# Binder side-chain changes at a nanobody interface with BTNL8

## Target and site

The target is BTNL8 isoform 2 from *Pongo abelii*, a member of the butyrophilin-like family; the sequence used may cover only part of the protein.

Target sequence: MAFMLILVLSFYKLASGQWQVTGPGKFVQASVGEDAVFSCSLFPETSAEAMEVRFFRNQLHAVVHLYRDGEDWESKQMPQYRGRTELVKDSIAGGHVSLRLKNITPSDIGLYGCWFSSQIYDEEATWELRVAGQENPGGIGLEKKARPGRIERRPETCSGGDSGSRDSSPAALCF

The binder is a nanobody, a single antibody domain that reaches its target mainly through three loops, CDR1, CDR2 and CDR3.

Starting binder sequence: EVQLVESGGGLVQAGGSLRLSCVASGIDISRNFMAWYRQPPGNERDWVATISVRQTVYADSVKGRFTVSRDNAKNTLYLQMNSLEPEDTATYYCWDENNNIWGQGTLVTVSS

Folding the sequences together gives this model.
């Protein structure tokens, strides 16, 4: 039922001339200490230069990387991602972006997404990040809906973490 | 002058309802990424709900009970809170992410 609804909504959007977001697939695999690359694109091809582009963890509010007003906003990132992300924008005029998430640790395992907004329309795609040699949570609801819930809370004023830190426990992130 | 002003907090019994309002001045919030956060007594500020142009997302703890909405004609963000529990006791804050502006907060106390 849910897959058929998703397919029908996708065809409706395409038929009405709206764009949709294609992510990197069901999952992305990376190794500890290496980088992960999340490629997202719009279909049909539509420039994303003037859009807001948000890479998020679990839910839309939890910012991994924010592109807004033609700029990348480090101050909006969750502390554990500051200094660890680079948005590749070479083909953004064709609606293609890639986020490089540097120096993967086991704490990075989980649901990610990319969200695009033209101020009157928005859409997103989600995927799992899996770390080689470790068991990742199953894709419960990953393909069907965003996972609502409480993110790892990081006070915006708690800035003691290094951008390259591999320590992601809530208590350790404030030291 | 840009500001967000929350209202509608108060004392309510468990199982009750409240509607919070966040009125924006000096900015148009109709297309902004807006959020509600709450700070329980003695605790850190927790995310509650977010509204974008076309989407709403909720923390697991409030999903199904709370609804965020926006009235663009009044430049106002709302949080409808139903089936309130004592654990919902907190100061509730409105946030405009685009402008990085917080309201002053409104206190909600849920008695058992």
């Amino acid at each position: 039922m849910a897959f058929m609804l998703i397919l029908v909504l996708s065809f409706y959007k395409l038929a009405s001339g709206q764009w949709q977001v294609t992510g990197p697939g069901k999952f992305v695999q990376a190794s500890v200490g290496e980088d992960a690359v999340f490629s997202c694109s719009l279909f049909p091809e539509t420039s994303a230069e003037a859009m807001e582009v948000r890479f998020f963890r679990n839910q839309l509010h939890a910012v991994v990387h924010l592109y807004r007003d033609g700029e990348d906003w480090e101050s909006k990132q969750m502390p554990q991602y500051r200094g660890r992300t680079e948005l590749v924008k070479d083909s953004i005029a064709g609606g293609h972006v890639s986020l490089r998430l540097k120096n993967i640790t086991p704490s990075d395992i989980g649901l990610y997404g990319c969200w695009f907004s033209s101020q009157i329309y928005d859409e997103e795609a989600t995927w799992e990040l899996r770390v080689a040699g470790q068991e990742n949570p199953g894709g419960i609801g990953l393909e069907k809906k965003a996972r609502p819930g409480r993110i790892e809370r990081r006070p915006e004023t708690c800035s003691g973490g290094d951008s390259g830190s591999r320590d992601s426990s809530p208590a350790a992130l404030c030291f | 002058e840009v500001q967000l002003v929350e209202s509608g907090g108060g004392l309510v019994q468990a199982g009750g309802s409240l509607r919070l309002s966040c009125v924006a001045s000096g900015i148009d919030i109709s297309r902004n990424f807006m959020a509600w956060y709450r700070q329980p007594p003695g605790n850190e500020r927790d995310w509650v709900a977010t509204i974008s142009v076309r989407q709403t997302v909720y923390a697991d703890s409030v999903k199904g009970r709370f609804t965020v909405s926006r009235d663009n004609a009044k430049n106002t963000l709302y949080l409808q809170m139903n089936s309130l529990e004592p654990e919902d006791t907190a100061t509730y804050y409105c946030w405009d992410e685009n402008n990085n502006i917080w309201g002053q907060g409104t206190l909600v106390t849920v008695s058992s």

Residues are numbered sequentially along each chain, not by an antibody scheme. Structures and binding verdicts alike are computed: they express predicted interface quality, and no experiment stands behind them.

In the starting model, the nanobody covers a mixed surface. The target's L60, H61, W115 and I120 offer greasy or aromatic contact. Its R54, R68 and K76 are positively charged, with the acidic E52 close by, while D122 begins a short acidic stretch that continues through E123 and E124.

The binder's F33 (CDR1) lies against the target's R54, L60, H61 and W115. In CDR2, S52 touches W115 and hydrogen-bonds to D122, V53 meets Q119 and I120, R54 lies on Y121, and V57 meets L60. In CDR3, E97 forms salt bridges with the target's R54 and R68. Each trial below is compared with the baseline, the best design so far.

## Trial 1: A59T

A59 sits in CDR2 and makes no lasting contact with the target. The change to threonine adds a small polar side chain. It is predicted to be tolerated, with no real gain or loss, and the baseline stays as it was. T59 also finds no stable partner, although the modelled pose moves somewhat. A position that touches little has little to lose, which probably explains the neutral result.

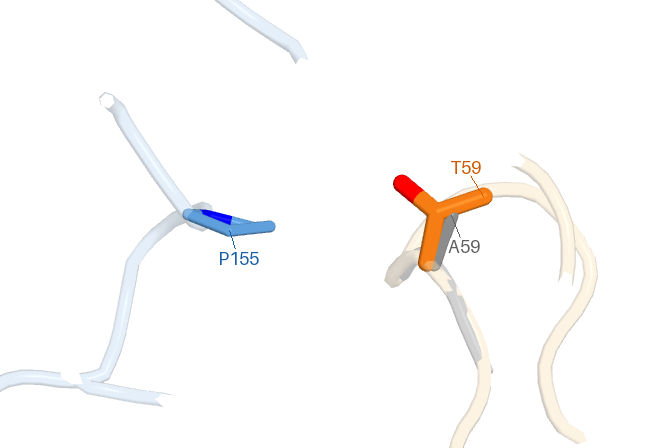
Close-up of A59T, with the old side chain gray, the new one orange and the target's P155 blue; the old binder is laid onto the new pose. Only one of the repeated predictions is pictured each time, with dashes for its possible hydrogen bonds; a bond that most other predictions lack is treated as absent in the text.

## Trial 2: R31F, R54V, A59D

This trial makes three changes. In the baseline, R31 (CDR1) only grazes the target's Q119 and I120, the binder's R54 lies against Y121, and A59 remains free of stable contact. The triple variant is predicted to be strongly damaging, so it is not carried forward. The model cannot place it reliably, leaving no new contacts to interpret. Two positive charges disappear near an acidic stretch of the target, which may contribute, but the trial cannot say which change is responsible.

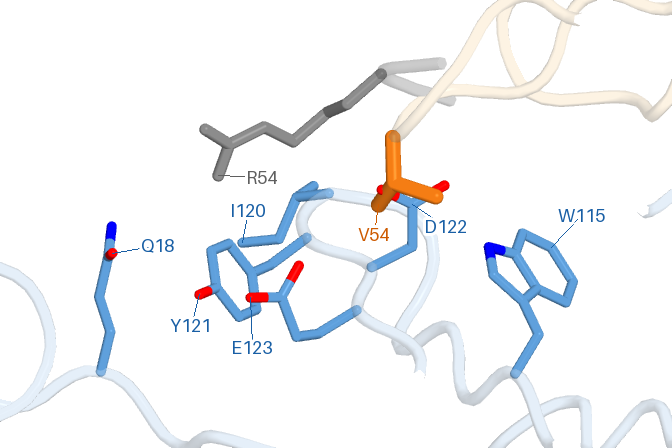
Close-up of R54V, with the variant laid onto the earlier design's pose and the target's Q18, W115, I120, Y121, D122 and E123 drawn.

## Trial 3: Y58F, A59D

Y58, in CDR2, uses its backbone to hydrogen-bond to the target's Q59; A59 again has no stable contact. Replacing them with phenylalanine and aspartate is tolerated, by the model, and the baseline does not change. F58 keeps the same backbone hydrogen bond, D59 gains no lasting partner, and the binder's Q55 now rests against D122 in a shifted pose. The tyrosine hydroxyl is probably dispensable here, since the recorded bond does not come from the side chain.

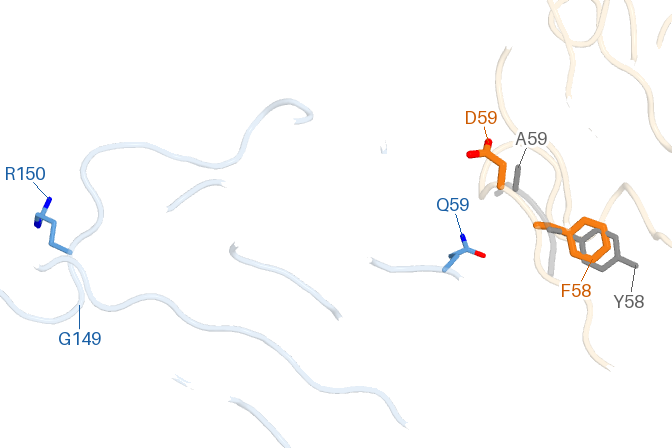
Close-up of Y58F and A59D, with the target's Q59, G149 and R150 drawn.

## Trial 4: F33L, Q55I

F33 covers the target's R54, L60, H61 and W115, while Q55 (CDR2) has only marginal contact with L60, W115 and the acidic stretch. The pair of changes puts a smaller greasy residue at 33 and a branched greasy one at 55. The variant is a better predicted binder and becomes the new baseline.

L33 keeps only W115, but I55 now lies firmly against D122, E123 and E124. Elsewhere, V53 loses I120, and E97 loses its salt bridge to R68 and its backbone hydrogen bond to K76. The fuller contact at 55 may outweigh these losses, though the two changes are not separated.

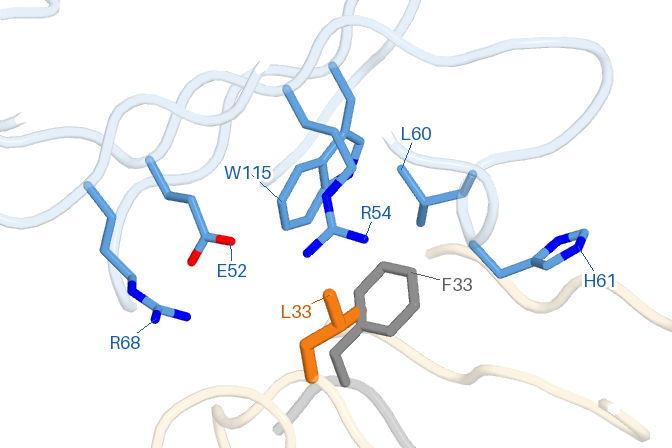
Close-up of F33L, with the target's E52, R54, L60, H61, R68 and W115 drawn.

## Trial 5: E97W, N98H

Both changes fall in CDR3. E97 holds a salt bridge with the target's R54, and N98 lightly touches E52 and R68. With tryptophan and histidine in their place, the design is far less likely to bind, by the model, and the baseline is kept. No dependable pose emerges, so the new contacts are unknown. Loss of the negative charge at 97, which faces a positively charged patch, is a plausible cause; the part played by N98H remains open.

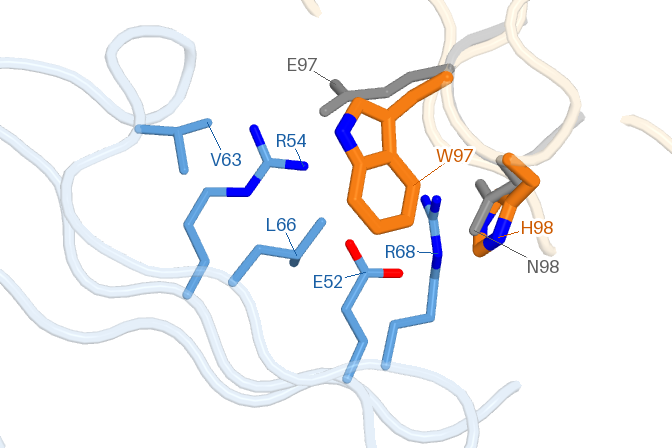
Close-up of E97W and N98H, with the variant laid onto the earlier design's pose and the target's E52, R54, V63, L66 and R68 drawn.

## Trial 6: L33F, I55L

L33 rests on the target's W115, and I55 on D122, E123 and E124. This trial restores phenylalanine at 33 and tries leucine at 55. It gives a poorer predicted binder, and the baseline stands.

F33 regains R54, L60 and H61 alongside W115, while L55 keeps D122 and E124 but loses E123. V53 even gains contacts with I120 and Y121 and a backbone hydrogen bond to D122. More contacts therefore accompany a worse prediction, and the listed contacts do not explain it.

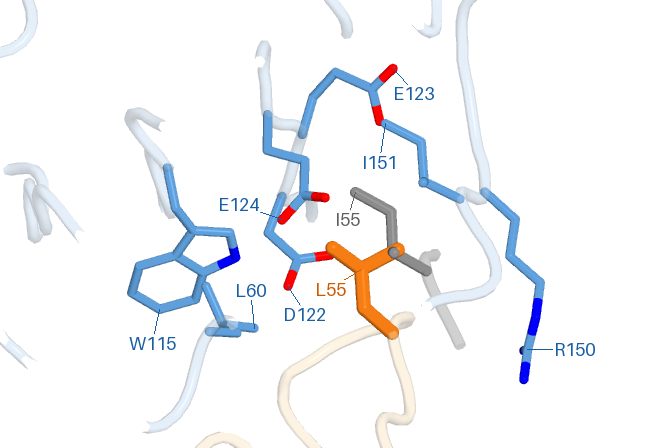
Close-up of I55L, with the target's L60, W115, D122, E123, E124, R150 and I151 drawn.

## Trial 7: S52T, E97D, N100D

S52 touches W115 and hydrogen-bonds to D122. E97 forms a salt bridge with the target's R54, and N100 (CDR3) hydrogen-bonds to S168. The three changes together are predicted to be advantageous, and they are carried forward.

T52 preserves both contacts of S52. D97 forms salt bridges with R54, R68 and K76, plus backbone hydrogen bonds to R68 and K76, despite sitting near the like-charged E52. D100 exchanges the S168 bond for a salt bridge with K76. Stronger charge pairing in CDR3 is the likely reason, although the individual contributions are not isolated.

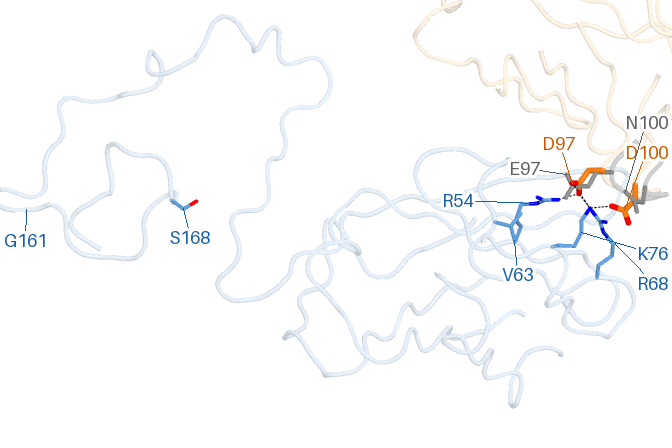
Close-up of E97D and N100D, with the target's R54, V63, R68, K76, G161 and S168 drawn.

## Trial 8: N98F

This is a single change in CDR3, where N98 lightly touches the target's E52 and R68. Phenylalanine is predicted to be damaging, and the baseline remains in place. F98 reaches L66, R68 and W73 and forms a backbone hydrogen bond to K76, but the nanobody adopts a different pose. The bulky ring may disturb the arrangement around it, since its own added contacts do not account for the loss.

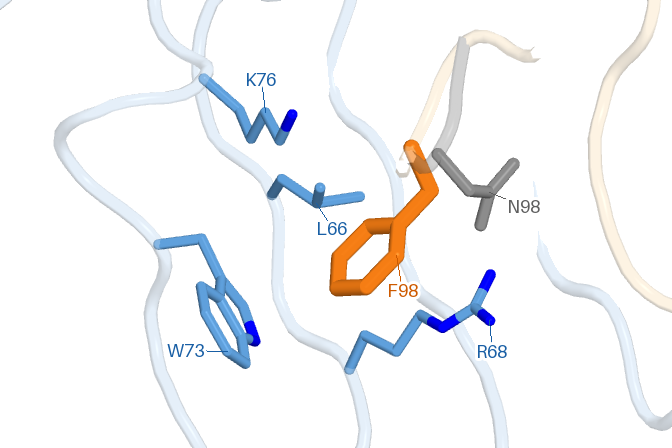
Close-up of N98F, with the old binder laid onto the new pose and the target's L66, R68, W73 and K76 drawn.

## Trial 9: V57Q

V57, in CDR2, has no stable contact in the current baseline. Glutamine at this position makes the design more likely to bind, by the model, and V57Q joins the baseline.

Q57 rests against the target's Q59 and L60, and its side chain hydrogen-bonds to the backbone of L60. L33 also gains L60, while R31 loses a hydrogen bond to the backbone of Q119 and I55 loses D122. Because this is a single change, the predicted gain belongs to it; the new polar contact is the probable reason.

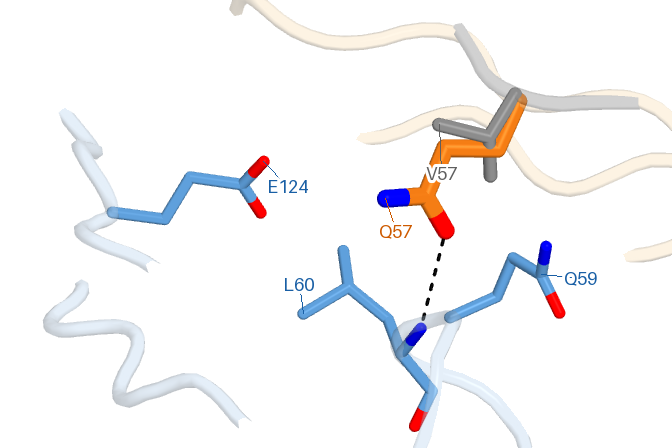
Close-up of V57Q, with the old binder laid onto the new pose and the target's Q59, L60 and E124 drawn.

## Trial 10: I55N, Q57V

I55 now rests on E124, and Q57 holds Q59 and L60 as described above. Changing them to asparagine and valine is predicted to be damaging, so neither is kept.

N55 hydrogen-bonds to D122, including its backbone, but V57 barely reaches Q59. The binder's R54 also loses its side-chain hydrogen bond to the D122 backbone and its salt bridge with E123. Losing the glutamine's polar contact probably hurts, in line with the previous trial; the share due to I55N is unresolved.

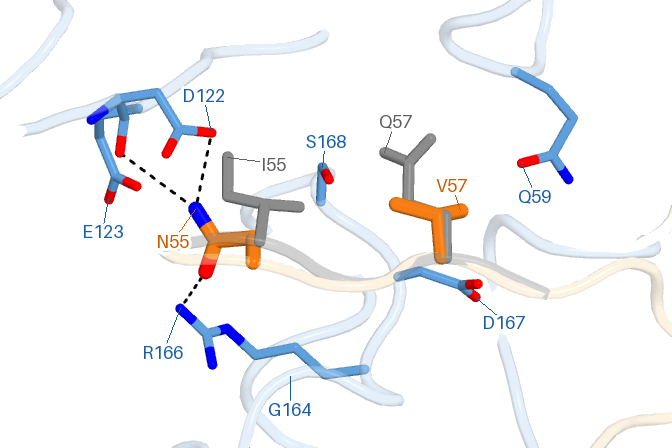
Close-up of I55N and Q57V, with the old binder laid onto the new pose and the target's Q59, D122, E123, G164, R166, D167 and S168 drawn.

## Trial 11: L33R, D97E

L33 touches L60 and W115, while D97 bridges the target's R54, R68 and K76. The paired changes yield a poorer predicted binder, and the baseline is unchanged.

R33 forms a salt bridge with E52 and still meets W115, but it lies near the like-charged R54 and R68 of the target. E97 keeps only the salt bridge to R54. Crowding of positive charge at 33 and weaker charge pairing at 97 could both contribute.

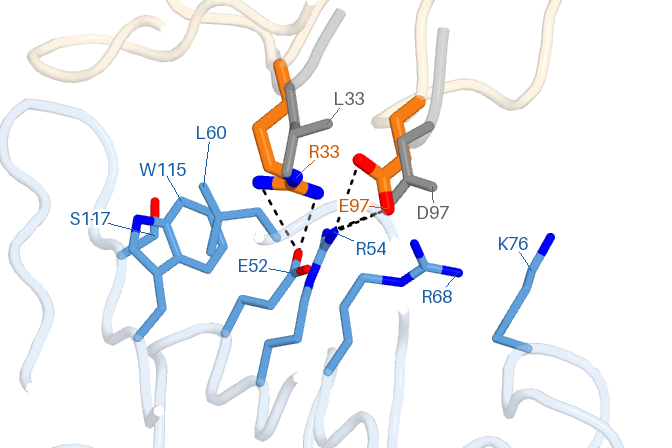
Close-up of L33R and D97E, with the target's E52, R54, L60, R68, K76, W115 and S117 drawn.

## Trial 12: R31N

R31 rests against the target's Q119. Asparagine is shorter and uncharged, and the model rates the change as neutral; the baseline stays. N31 hydrogen-bonds to the backbone of Q119, and V53 gains contact with I120. One modest contact seems to replace another.

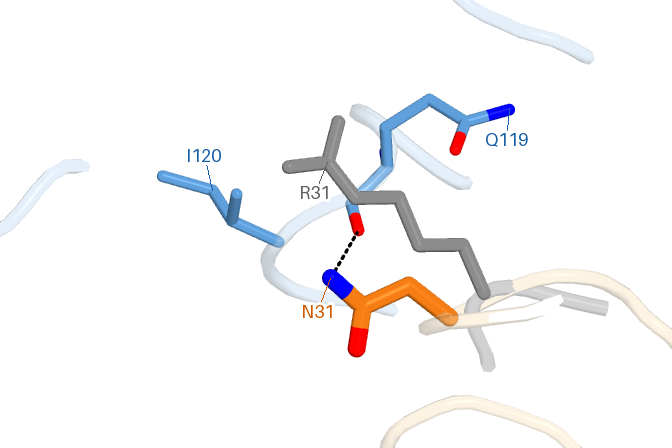
Close-up of R31N, with the target's Q119 and I120 drawn.

## Trial 13: R54K, D97G

The binder's R54 touches Y121 and D122, hydrogen-bonds to D122 and forms a salt bridge with E123. D97 bridges the target's three basic residues. Changing both is predicted to be severely damaging, and the baseline holds.

K54 retains Y121, the E123 salt bridge and the backbone hydrogen bond to D122. G97, by contrast, has only slight contact with R68. The missing acid at 97 is the likelier cause, though the pair is not tested apart.

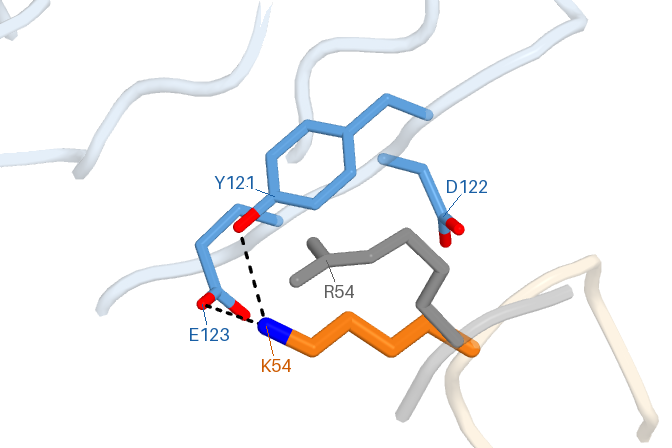
Close-up of R54K, with the target's Y121, D122 and E123 drawn.

## Trial 14: L33I, R54I, D97R

These three changes affect L33 on L60 and W115, the binder's R54 on the acidic stretch, and D97 among the target's basic residues. The result is a far poorer predicted binder, and nothing is carried forward. The pose is too uncertain to assign new contacts. Arginine at 97 would place positive charge near positive charge, a plausible source of trouble, but the trial does not isolate it.

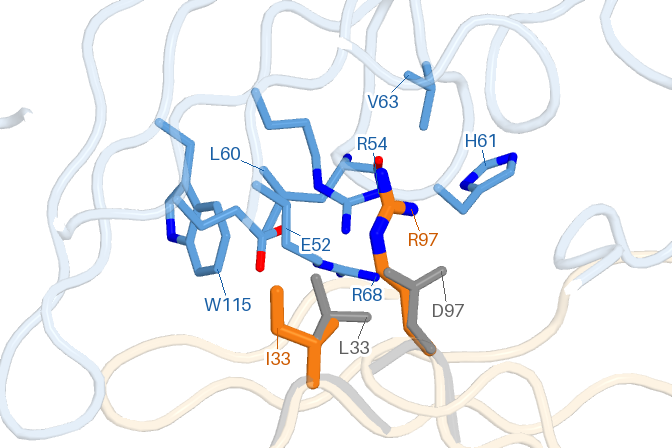
Close-up of D97R and L33I, with the variant laid onto the earlier design's pose and the target's E52, R54, L60, H61, V63, R68 and W115 drawn.

## Trial 15: V53L, D100L

V53 has slight contact with Q119, I120 and D122; D100 forms a salt bridge with K76 and touches R166. Leucine at both positions is tolerated, by the model, without improving on the baseline, which is retained.

L53 rests on I120 and Y121, and L100 lies against K76 without the salt bridge. D97 also loses its backbone hydrogen bond to K76. Better greasy contact at 53 may offset the lost charge pairing.

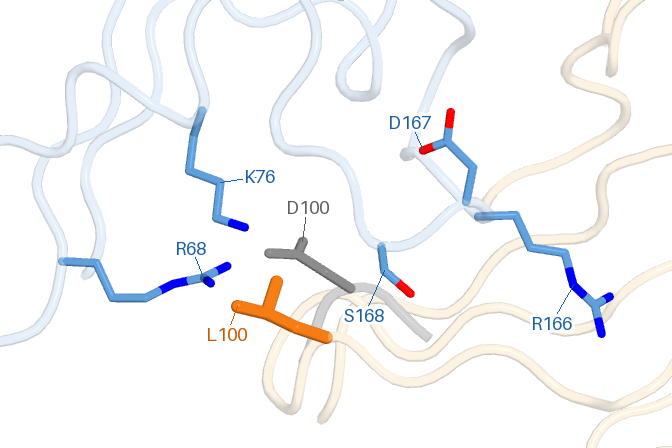
Close-up of D100L, with the target's R68, K76, R166, D167 and S168 drawn.

## Trial 16: V53Y

The same V53 is changed alone, to a large aromatic residue. The prediction is essentially level with the baseline, which again stays. Y53 lies against I120 and Y121, yet this fuller contact brings no predicted benefit. The contacts do not show why.

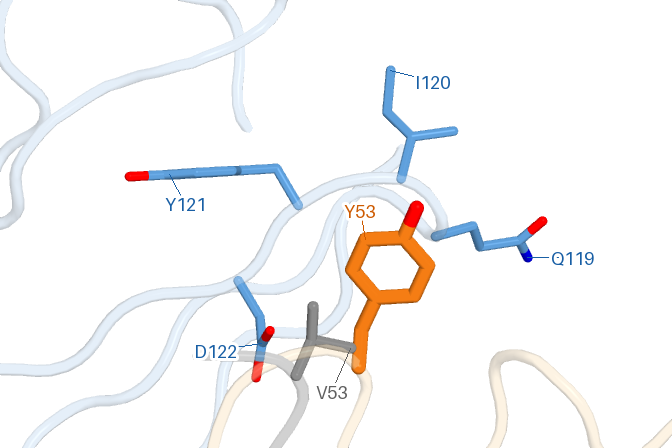
Close-up of V53Y, with the target's Q119, I120, Y121 and D122 drawn.

## Final design

The best design overall is the baseline set by V57Q. It combines F33L, S52T, Q55I, V57Q, E97D and N100D, is predicted to be a far better binder than the starting design, and has a confidently modelled interface.

Final binder sequence: EVQLVESGGGLVQAGGSLRLSCVASGIDISRNLMAWYRQPPGNERDWVATITVRITQYADSVKGRFTVSRDNAKNTLYLQMNSLEPEDTATYYCWDDNNDIWGQGTLVTVSS

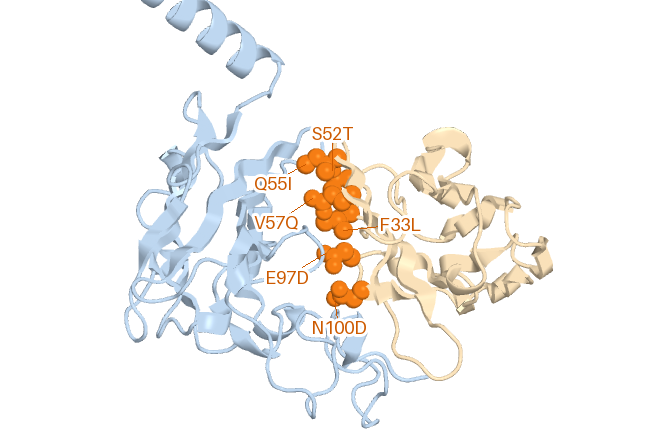
The whole final complex, with the target pale blue, the binder pale orange and the side chains that differ from the start shown as orange spheres.

## What this target wants from a binder

The predictions favor a compact acid at binder position 97, facing the target's R54, R68 and K76. Aspartate is the best choice seen; every trial replacing the acid with tryptophan, glycine or arginine fares much worse, though always alongside other changes. Glutamate works in the early designs but makes fewer contacts. An acid at 100 can pair with K76, yet leucine is tolerated there together with V53L.

Position 57 gives the clearest lesson: glutamine, with its polar reach to L60, is favored over valine. At 98, the small polar asparagine is preferred to phenylalanine.

At 33, leucine against L60 and W115 belongs to the best design, and at 55 so does isoleucine beside the acidic stretch. Alternatives at both positions appear only in combinations, so these preferences are provisional. Arginine at 54 suits D122 and E123; valine and isoleucine occur only in strongly damaging combinations, while lysine keeps much of the contact. Threonine at 52 preserves serine's contacts, but its separate benefit is unknown.

Positions 31, 53, 58 and 59 tolerate some variation and offer little predicted gain. The main things to avoid are losing the acid at 97, placing positive charge near the target's basic patch, and adding bulk at 98. A longer list of contacts does not by itself mean a better predicted binder.